The target is a Roadblock/LAMTOR2 domain-containing protein from Streptosporangium saharense, possibly a single domain of it, and the binder is a 78-residue minibinder.

Target sequence: MELRDEVRQEMARLRERIPDVDGSVVCSADGLTIASDMDGGFAEQTGALSSALLALSRRMANMTGKGAFEETLVSAGEGYAVLYAAGPKIVLTVLARPGTNLGLLRLEGRKTAANLAAITSRVWTTQ

Starting binder sequence: SSKKRIRKVIIGKNGRVRGKFSPDERAVLRLVKRRAKNMAKVWRKTPDEQILEAFAAGIVADVALEDPDIEVEVEIRD

This is the structural model for those sequences.
């Protein structure tokens, strides 16, 4: 099974566990989208933007003395976007409808990010 | 107190990077070049101005994390 297929399977499991998730994007920390299950018109834009936002969030955490980055939550009128680091080189962006259980979303998002980190470290570690 | 070193960087939509960096700033230049290459890849498939803005922001953030004494000003050109 190819890397993209394993990543997509993990993204599909997240949507099955949390019906309020209406899309997700997995990208490299340097802006390349690896996989997306959101509508296809914005996957590349979302990946590029997510990697930049995660980099800025890491900068803020470091500069303010708050330590290692954990998550960025974007709360908007029609829902949420939550960013997780999946190891040092991968970003998971989870899109959710308004009214979602944020506690559950954050728990499952972190688990998904950990699984993605394991999947992608196999490839990056072996080169 | 230390002052930040400002580096002006011009990046082509084809990923070419121009800027003056000293030899001890190689790690910073490497980060800029990696994002610029990725920007060019995405731009060829999806020529959207938001792509350029997102990658420029990512370059600024990457440099700040790598060397807090350096600040890059990014300009993207054809």
């Amino acid at each position: 099974m190819e890397l993209r297929d394993e990543v997509r399977q993990e993204m599909a499991r997240l949507r099955e566990r949390i019906p309020d998730v209406d899309g997700s994007v997995v990208c490299s920390a340097d802006g390349l989208t690896i996989a997306s299950d959101m509508d296809g018109g914005f996957a590349e834009q979302t990946g590029a933007l997510s990697s930049a936002l995660l980099a800025l969030s890491r900068r803020m955490a470091n500069m303010t003395g708050k330590g290692a980055f954990e998550e960025t939550l974007v709360s908007a009128g029609e829902g949420y976007a939550v960013l997780y680091a999946a190891g040092p080189k991968i970003v998971l962006t989870v899109l959710a409808r308004p009214g979602t259980n944020l506690g559950l979303l954050r728990l499952e998002g972190r688990k998904t990010a950990a699984n993605l980190a394991a999947i992608t470290s196999r490839v990056w570690t072996t080169q | 107190s230390s002052k930040k070193r400002i580096r002006k960087v011009i990046i082509g939509k084809n990923g070419r990077v121009r800027g003056k960096f000293s030899p001890d700033e190689r790690a910073v230049l490497r980060l800029v070049k990696r994002r610029a290459k990725n920007m060019a890849k995405v731009w060829r498939k999806t020529p959207d101005e938001q792509i350029l803005e997102a990658f420029a922001a990512g370059i600024v953030a990457d440099v700040a994390l790598e060397d807090p004494d350096i600040e890059v000003e990014v300009e993207i050109r054809d």

The target's site combines a strand end and loop, Ser28 to Leu32, with a helical surface running from Glu44 to Asn62. That surface has alanines and leucines in the middle and polar or charged residues at either end. The binder faces it with two helices and the loop between them.

Every structure here is modeled, so read each effect on binding as a prediction rather than a measurement. Each step mutates the parent sequence, meaning the best binder so far.

## Step 1: Positions 26 and 29

Is mutating arginine 26 to valine and leucine 29 to glutamate predicted to improve on the parent sequence?

Result: Yes, an improvement, and both mutations are kept. Neither position, in the binder's first helix, touches the target steadily before or after. Binder Leu65 gains a contact with target Ala55, but the contacts offer no clear cause, and neither mutation can be credited alone.

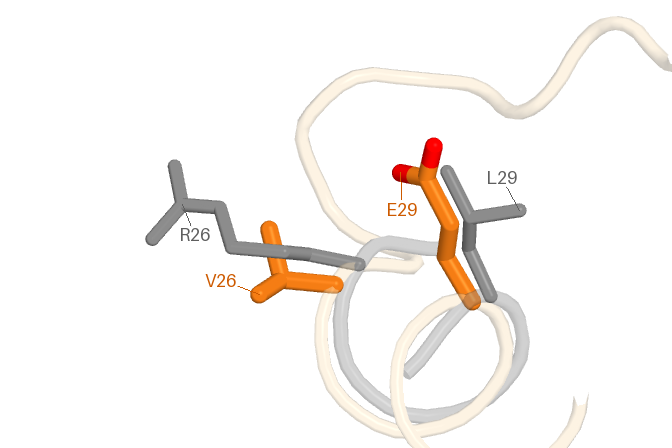
Arginine 26 to valine and leucine 29 to glutamate, with old side chains gray and new ones orange; target residues, blue in close-ups, are too distant to appear. Throughout, dashed lines are the polar contacts of just the one model drawn; the text goes by what most predictions agree on, which may be fewer bonds.

## Step 2: Position 47

After mutating proline 47 to lysine, is the binder expected to bind more or less avidly?

Result: More avidly, the prediction suggests, and Lys47 is kept. Neither residue at this loop position contacts the target steadily. However, binder Thr46 and Asp48 now rest against target Gln45, and binder Lys41 meets target Leu32, while the Leu65 contact gained in step 1 disappears. Removing the rigid proline may let the loop settle closer.

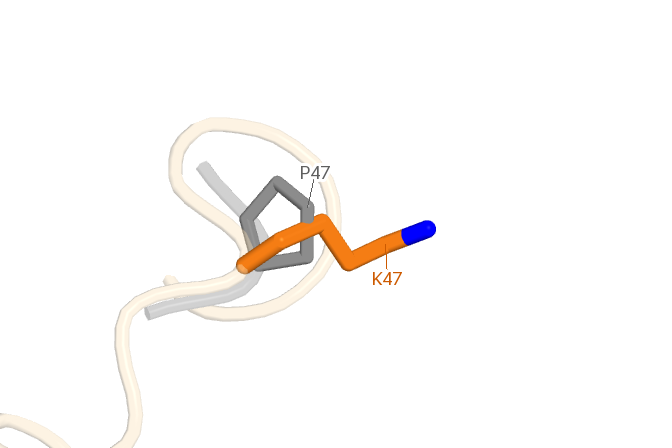
Proline 47 to lysine, with no target residue near enough to show.

## Step 3: Position 53

Which bin fits glutamate 53 to aspartate: stronger binder, weaker binder, or no change?

Result: No change is predicted to speak of, so the parent sequence stays. This position in the binder's second helix keeps its charge and makes no lasting target contact at either length.

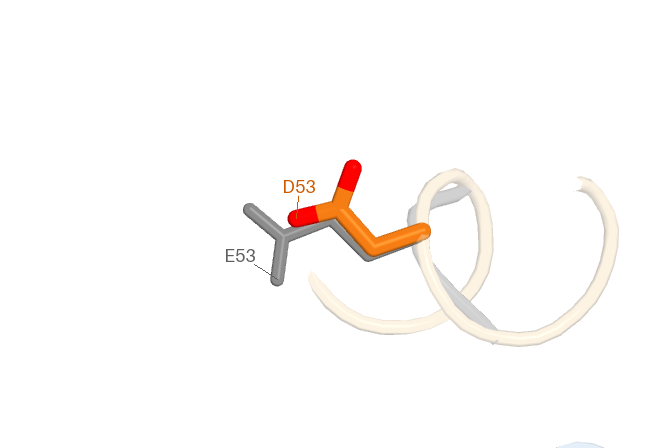
Glutamate 53 to aspartate, with no target residue in range.

## Step 4: Position 38

Is predicted binding preserved, improved, or reduced following the mutation of asparagine 38 to tyrosine?

Result: Greatly reduced, so Asn38 stays. From the binder's first helix, asparagine hydrogen-bonds to both the backbone and side chain of target Asp30. Tyrosine lies against target Asp30 and Leu32 but makes neither bond, and binder Asp62 ends up near the like-charged Asp30. A compact amide seems to suit this loop much better.

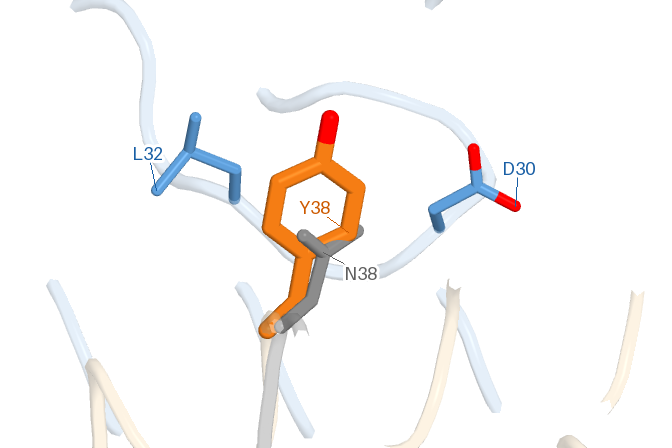
Asparagine 38 to tyrosine, beside target Asp30 and Leu32.

## Step 5: Position 42

With valine 42 mutated to histidine, does the modeled binder become less sticky toward the target?

Result: Yes, it is predicted to be far less sticky, and the mutation is dropped. Valine, in the first helix, only grazes target Gly31, Leu32 and Glu44. Histidine hydrogen-bonds to Glu44 and the Gly31 backbone, but binder Lys41, Thr46 and Ala54 lose contacts. The new bonds may not repay the cost of taking a polar ring out of water.

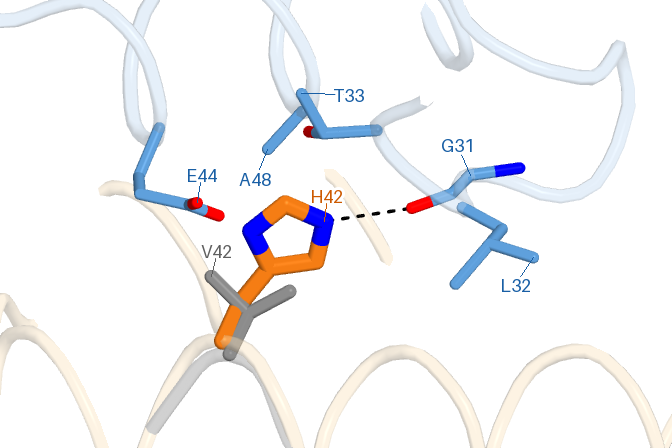
Valine 42 to histidine, among target Gly31, Leu32, Thr33, Glu44 and Ala48.

## Step 6: Position 46

Is the threonine 46 to histidine variant predicted to be an improvement on the parent sequence?

Result: No, a large step backward, so Thr46 remains. At the end of the first helix, threonine sits against target Glu44 and Gln45. Histidine adds a hydrogen bond to Gln45 but leaves Glu44, and binder Asp48 and Ile51 lose some packing. The larger ring may unsettle this corner.

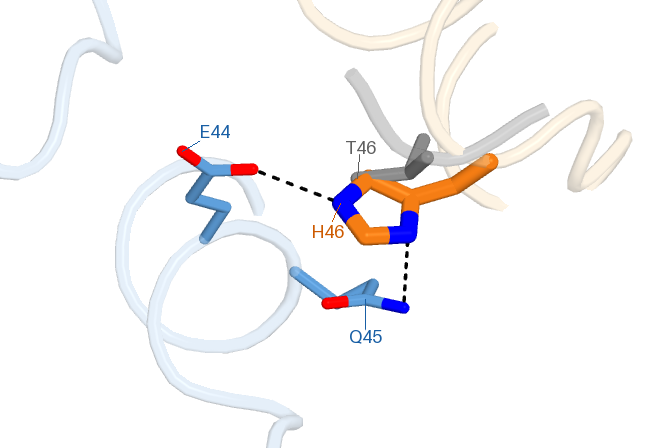
Threonine 46 to histidine, beside target Glu44 and Gln45.

## Step 7: Positions 64 and 65

After mutating alanine 64 to methionine and leucine 65 to valine, does the binder bind more or less avidly?

Result: Much less avidly, by prediction, and neither is kept. In the second helix, position 64 shifts from target Arg59 to Leu56. Position 65 keeps target Arg59 but trades Arg58 and Asn62 for Ala55, and packing on the distant target Gln45 also thins. The helix may be reseating, though either mutation could be responsible.

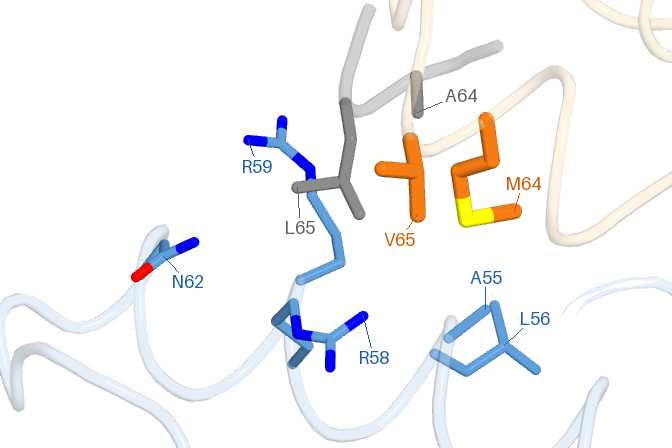
Alanine 64 to methionine and leucine 65 to valine, with target Ala55, Leu56, Arg58, Arg59 and Asn62.

## Step 8: Position 55

Where does phenylalanine 55 to valine belong: stronger binder, weaker binder, or no change?

Result: A weaker binder is predicted, so Phe55 stays. Its ring reaches from the second helix to target Gly31 and Ala48, whereas valine only brushes Ala48 and Ala52. Binder Arg35 gains a salt bridge with target Asp30 but loses its hydrogen bonds to Ala29 and Ser51. The ring probably fills the space above small target residues.

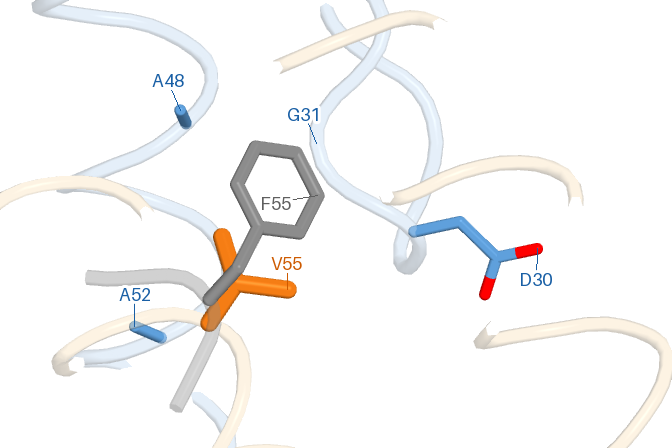
Phenylalanine 55 to valine, near target Asp30, Gly31, Ala48 and Ala52.

## Step 9: Positions 51 and 57

Do isoleucine 51 to tyrosine and alanine 57 to tryptophan leave computed binding preserved, improved, or reduced?

Result: Sharply reduced, and both second-helix mutations are discarded. Tyr51 keeps isoleucine's contact with target Gln45 but loses Ala48, as does binder Ala54. Trp57 leans on target Leu56, which alanine hardly reaches. Added bulk may lift the helix, but the two effects cannot be separated.

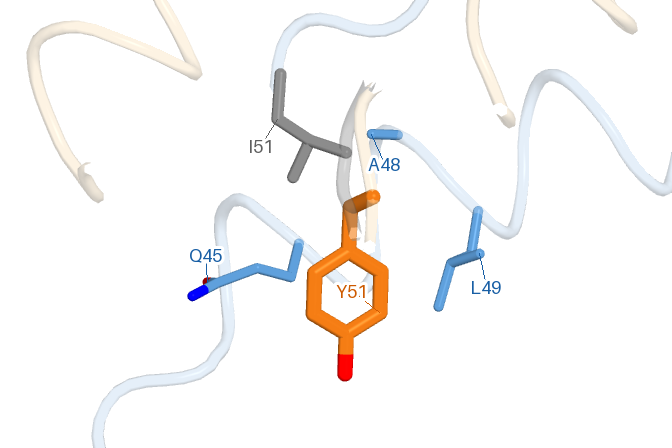
Isoleucine 51 to tyrosine, facing target Gln45, Ala48 and Leu49.

## Step 10: Positions 61 and 65

With alanine 61 to leucine and leucine 65 to glutamate, does the binder become less sticky?

Result: Yes, less sticky as modeled, so the parent sequence stands. Leu61 touches the same target residues as alanine, Ala55 and Leu56. Glu65 gives up leucine's contacts with target Arg58, Arg59 and Asn62, forming no steady salt bridge despite its charge, and binder Ala64 loses Arg59. Lost packing is a plausible cause, though Leu61 may contribute.

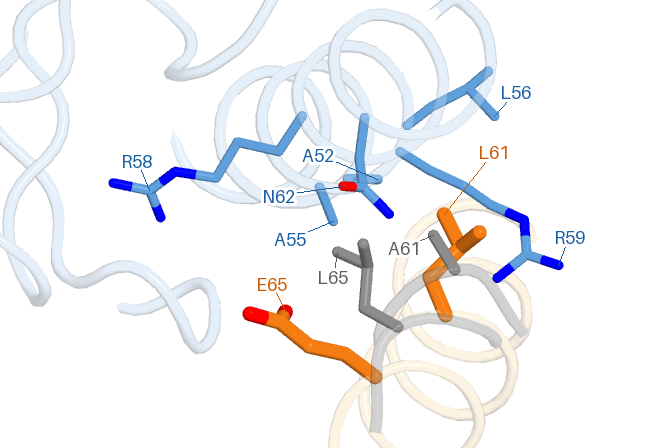
Alanine 61 to leucine and leucine 65 to glutamate, with target Ala52, Ala55, Leu56, Arg58, Arg59 and Asn62.

## Step 11: Positions 35 and 65

Are arginine 35 to phenylalanine and leucine 65 to alanine together predicted to improve on the parent sequence?

Result: No, a major step backward, and neither is retained. Arg35, in the first helix, hydrogen-bonds to target Ser51 and the Ala29 backbone. Phenylalanine cannot, and keeps only the contact with Asp30. Binder Ala65 has no steady partner, and Ala64 loses target Arg59, so damage in either region could matter.

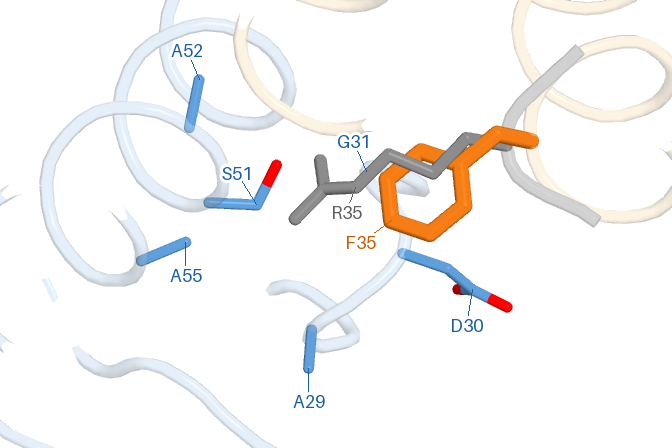
Arginine 35 to phenylalanine, with target Ala29, Asp30, Gly31, Ser51, Ala52 and Ala55.

## Step 12: Position 23

After mutating proline 23 to alanine, does the binder hold the target more or less avidly?

Result: Apparently neither; predicted binding looks about unchanged, and Pro23 stays. This binder loop position has no regular target contact with either residue.

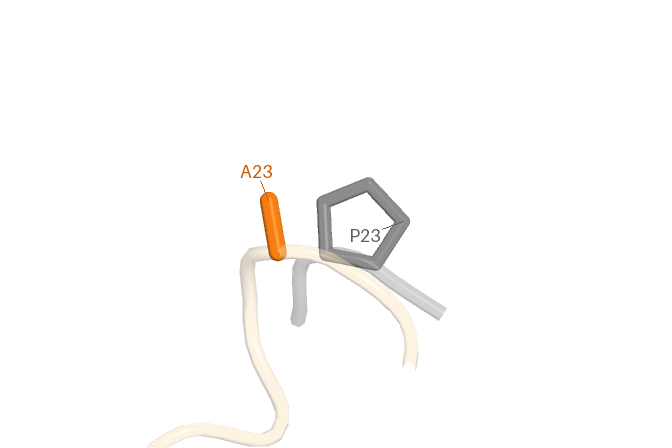
Proline 23 to alanine, with no target residue close enough to draw.

## Step 13: Position 35

Which bin takes arginine 35 to valine: stronger binder, weaker binder, or no change?

Result: A much weaker binder is predicted, so Arg35 remains. Valine scarcely reaches target Asp30 and cannot hydrogen-bond to Ala29 or Ser51, while binder Ala54 slips off target Ala48. This mutation isolates position 35, suggesting that arginine's reach and polar tip matter in their own right.

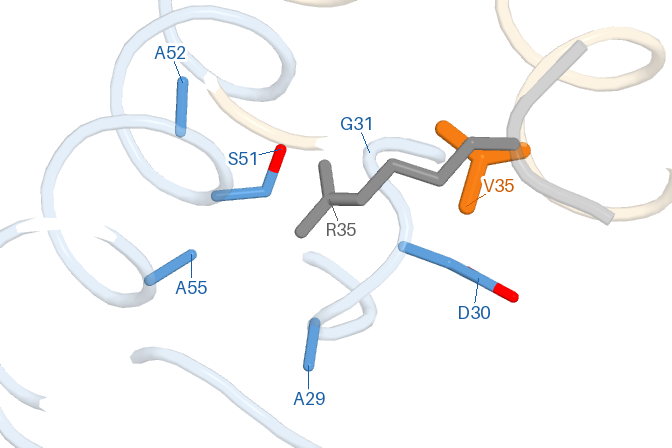
Arginine 35 to valine, with target Ala29, Asp30, Gly31, Ser51, Ala52 and Ala55.

## Step 14: Position 55

Is modeled binding preserved, improved, or reduced following phenylalanine 55 to tryptophan?

Result: Reduced, and the mutation is dropped. Tryptophan still covers target Gly31 and Ala48, but binder Ala54 loses Ala48 and Leu49, although binder Val42 and Ala61 gain contacts. With valine apparently too small and tryptophan perhaps too large, phenylalanine looks the best fit of the three.

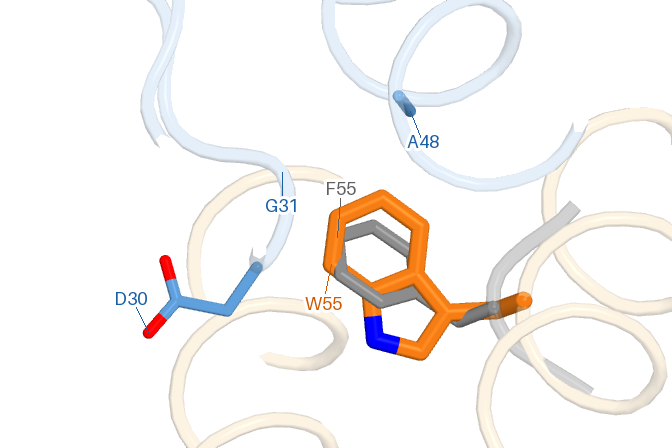
Phenylalanine 55 to tryptophan, beside target Asp30, Gly31 and Ala48.

## Step 15: Position 42

Does mutating valine 42 to phenylalanine make the binder less sticky toward the target?

Result: No, it is predicted to become stickier, and Phe42 joins the parent sequence. Where valine makes only glancing contact, the ring lies against target Glu44, Gln45 and Ala48. Binder Ile51 gains target Leu49, though binder Arg34, Lys41 and Thr46 lose some packing. Given histidine's result, this spot seems to favor a nonpolar ring over a polar one.

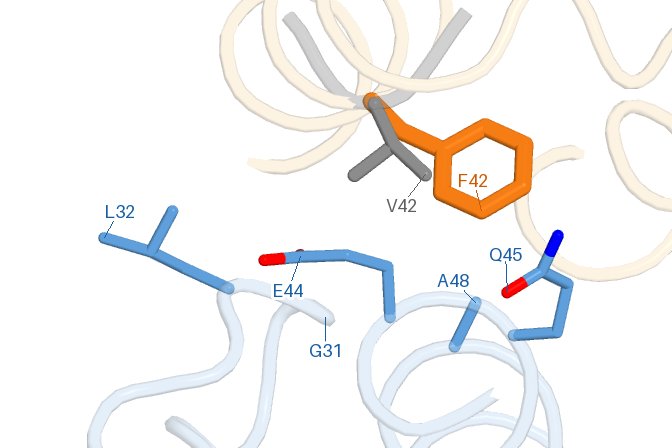
Valine 42 to phenylalanine, among target Gly31, Leu32, Glu44, Gln45 and Ala48.

## Step 16: Position 54

Is the alanine 54 to leucine variant expected to improve on the parent sequence?

Result: No, it is a long step backward, so Ala54 stays. Both residues meet target Leu49 from the second helix, and the contacts do not explain the drop. Crowding is one possibility.

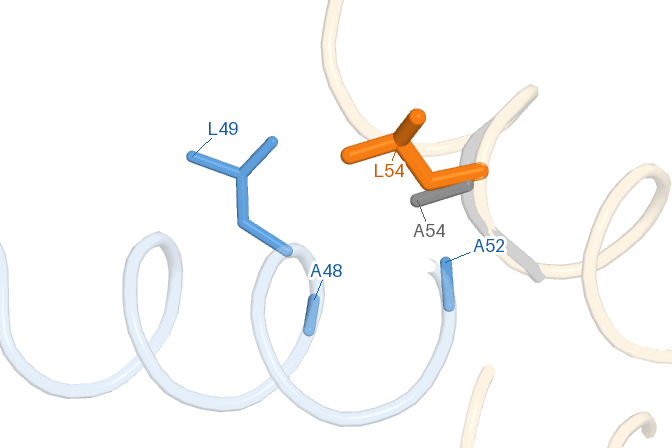
Alanine 54 to leucine, facing target Ala48, Leu49 and Ala52.

## Step 17: Position 29

After mutating glutamate 29 to leucine, does the binder bind more or less avidly?

Result: Neither, it seems; computed binding is about the same, and Glu29 stays. Neither residue engages the target. Since restoring the original leucine matters little, Val26 may account for the gain in step 1, although the parent sequence has since changed.

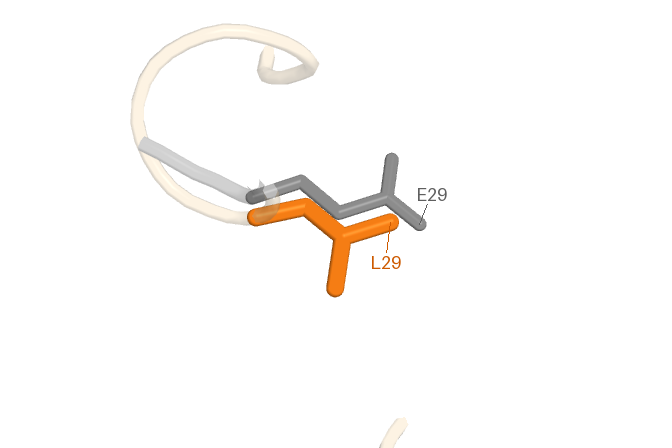
Glutamate 29 to leucine, with no target residue nearby to show.

## Step 18: Position 48

How does aspartate 48 to lysine sort: stronger binder, weaker binder, or no change?

Result: A far weaker binder is predicted, and Asp48 is retained. From the loop between the binder's helices, aspartate hydrogen-bonds to target Gln45. The lysine variant cannot be placed reliably on the target, so its contacts are unknown. A longer side chain of opposite charge may disrupt that bond or the loop itself.

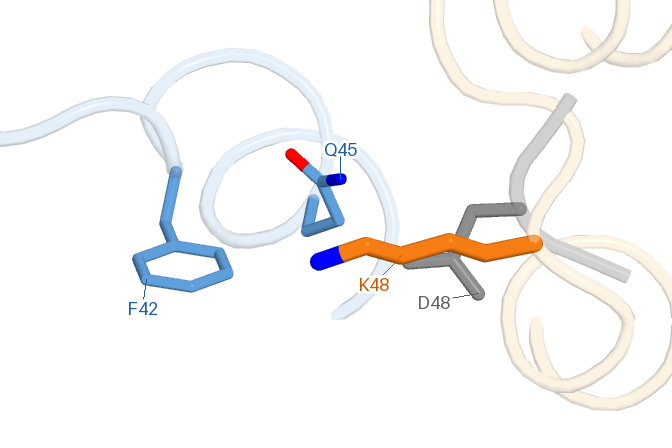
Aspartate 48 to lysine, overlaid on the parent sequence's pose, with target Phe42 and Gln45.

## The overall best design

The best design carries arginine 26 to valine, leucine 29 to glutamate, valine 42 to phenylalanine and proline 47 to lysine. It is predicted to bind far better than the start, with a confidently modeled interface.

Final binder sequence: SSKKRIRKVIIGKNGRVRGKFSPDEVAVERLVKRRAKNMAKFWRKTKDEQILEAFAAGIVADVALEDPDIEVEVEIRD

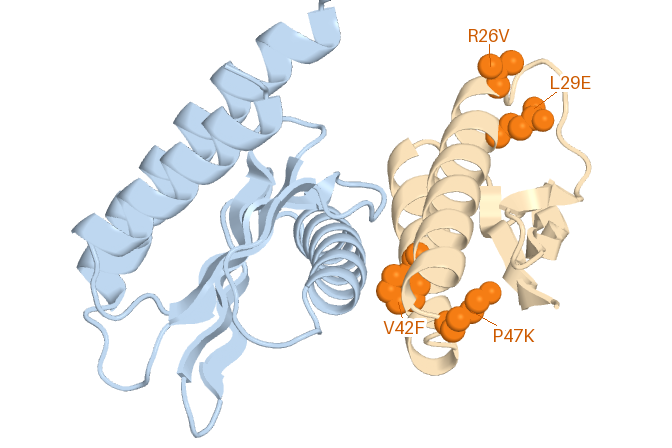
The final complex, with the target pale blue, the binder pale orange and side chains that differ from the start as orange spheres.

At the target's loop, the predictions favor hydrogen-bonding side chains: binder Arg35 reaching target Ala29 and nearby Ser51, and binder Asn38 holding target Asp30. Binder Asp48 similarly bonds to target Gln45. Binder Arg34 and Lys45 add salt bridges to target Asp30 and Glu44, respectively, though neither is tested by mutation.

Along the target's helical surface, the predictions favor closely sized, mostly nonpolar binder residues: phenylalanine at 42 and 55, compact threonine at 46 and small alanine at 54. Binder Ile51, Ala57, Ala61, Ala64 and Leu65 also look worth keeping, although that evidence comes only from paired mutations. The changes to avoid are stripping the hydrogen bonds at 35 or 38, placing histidine at 42 or 46, reversing the charge at 48, shrinking Phe55, and adding bulk to the second helix where it faces the target.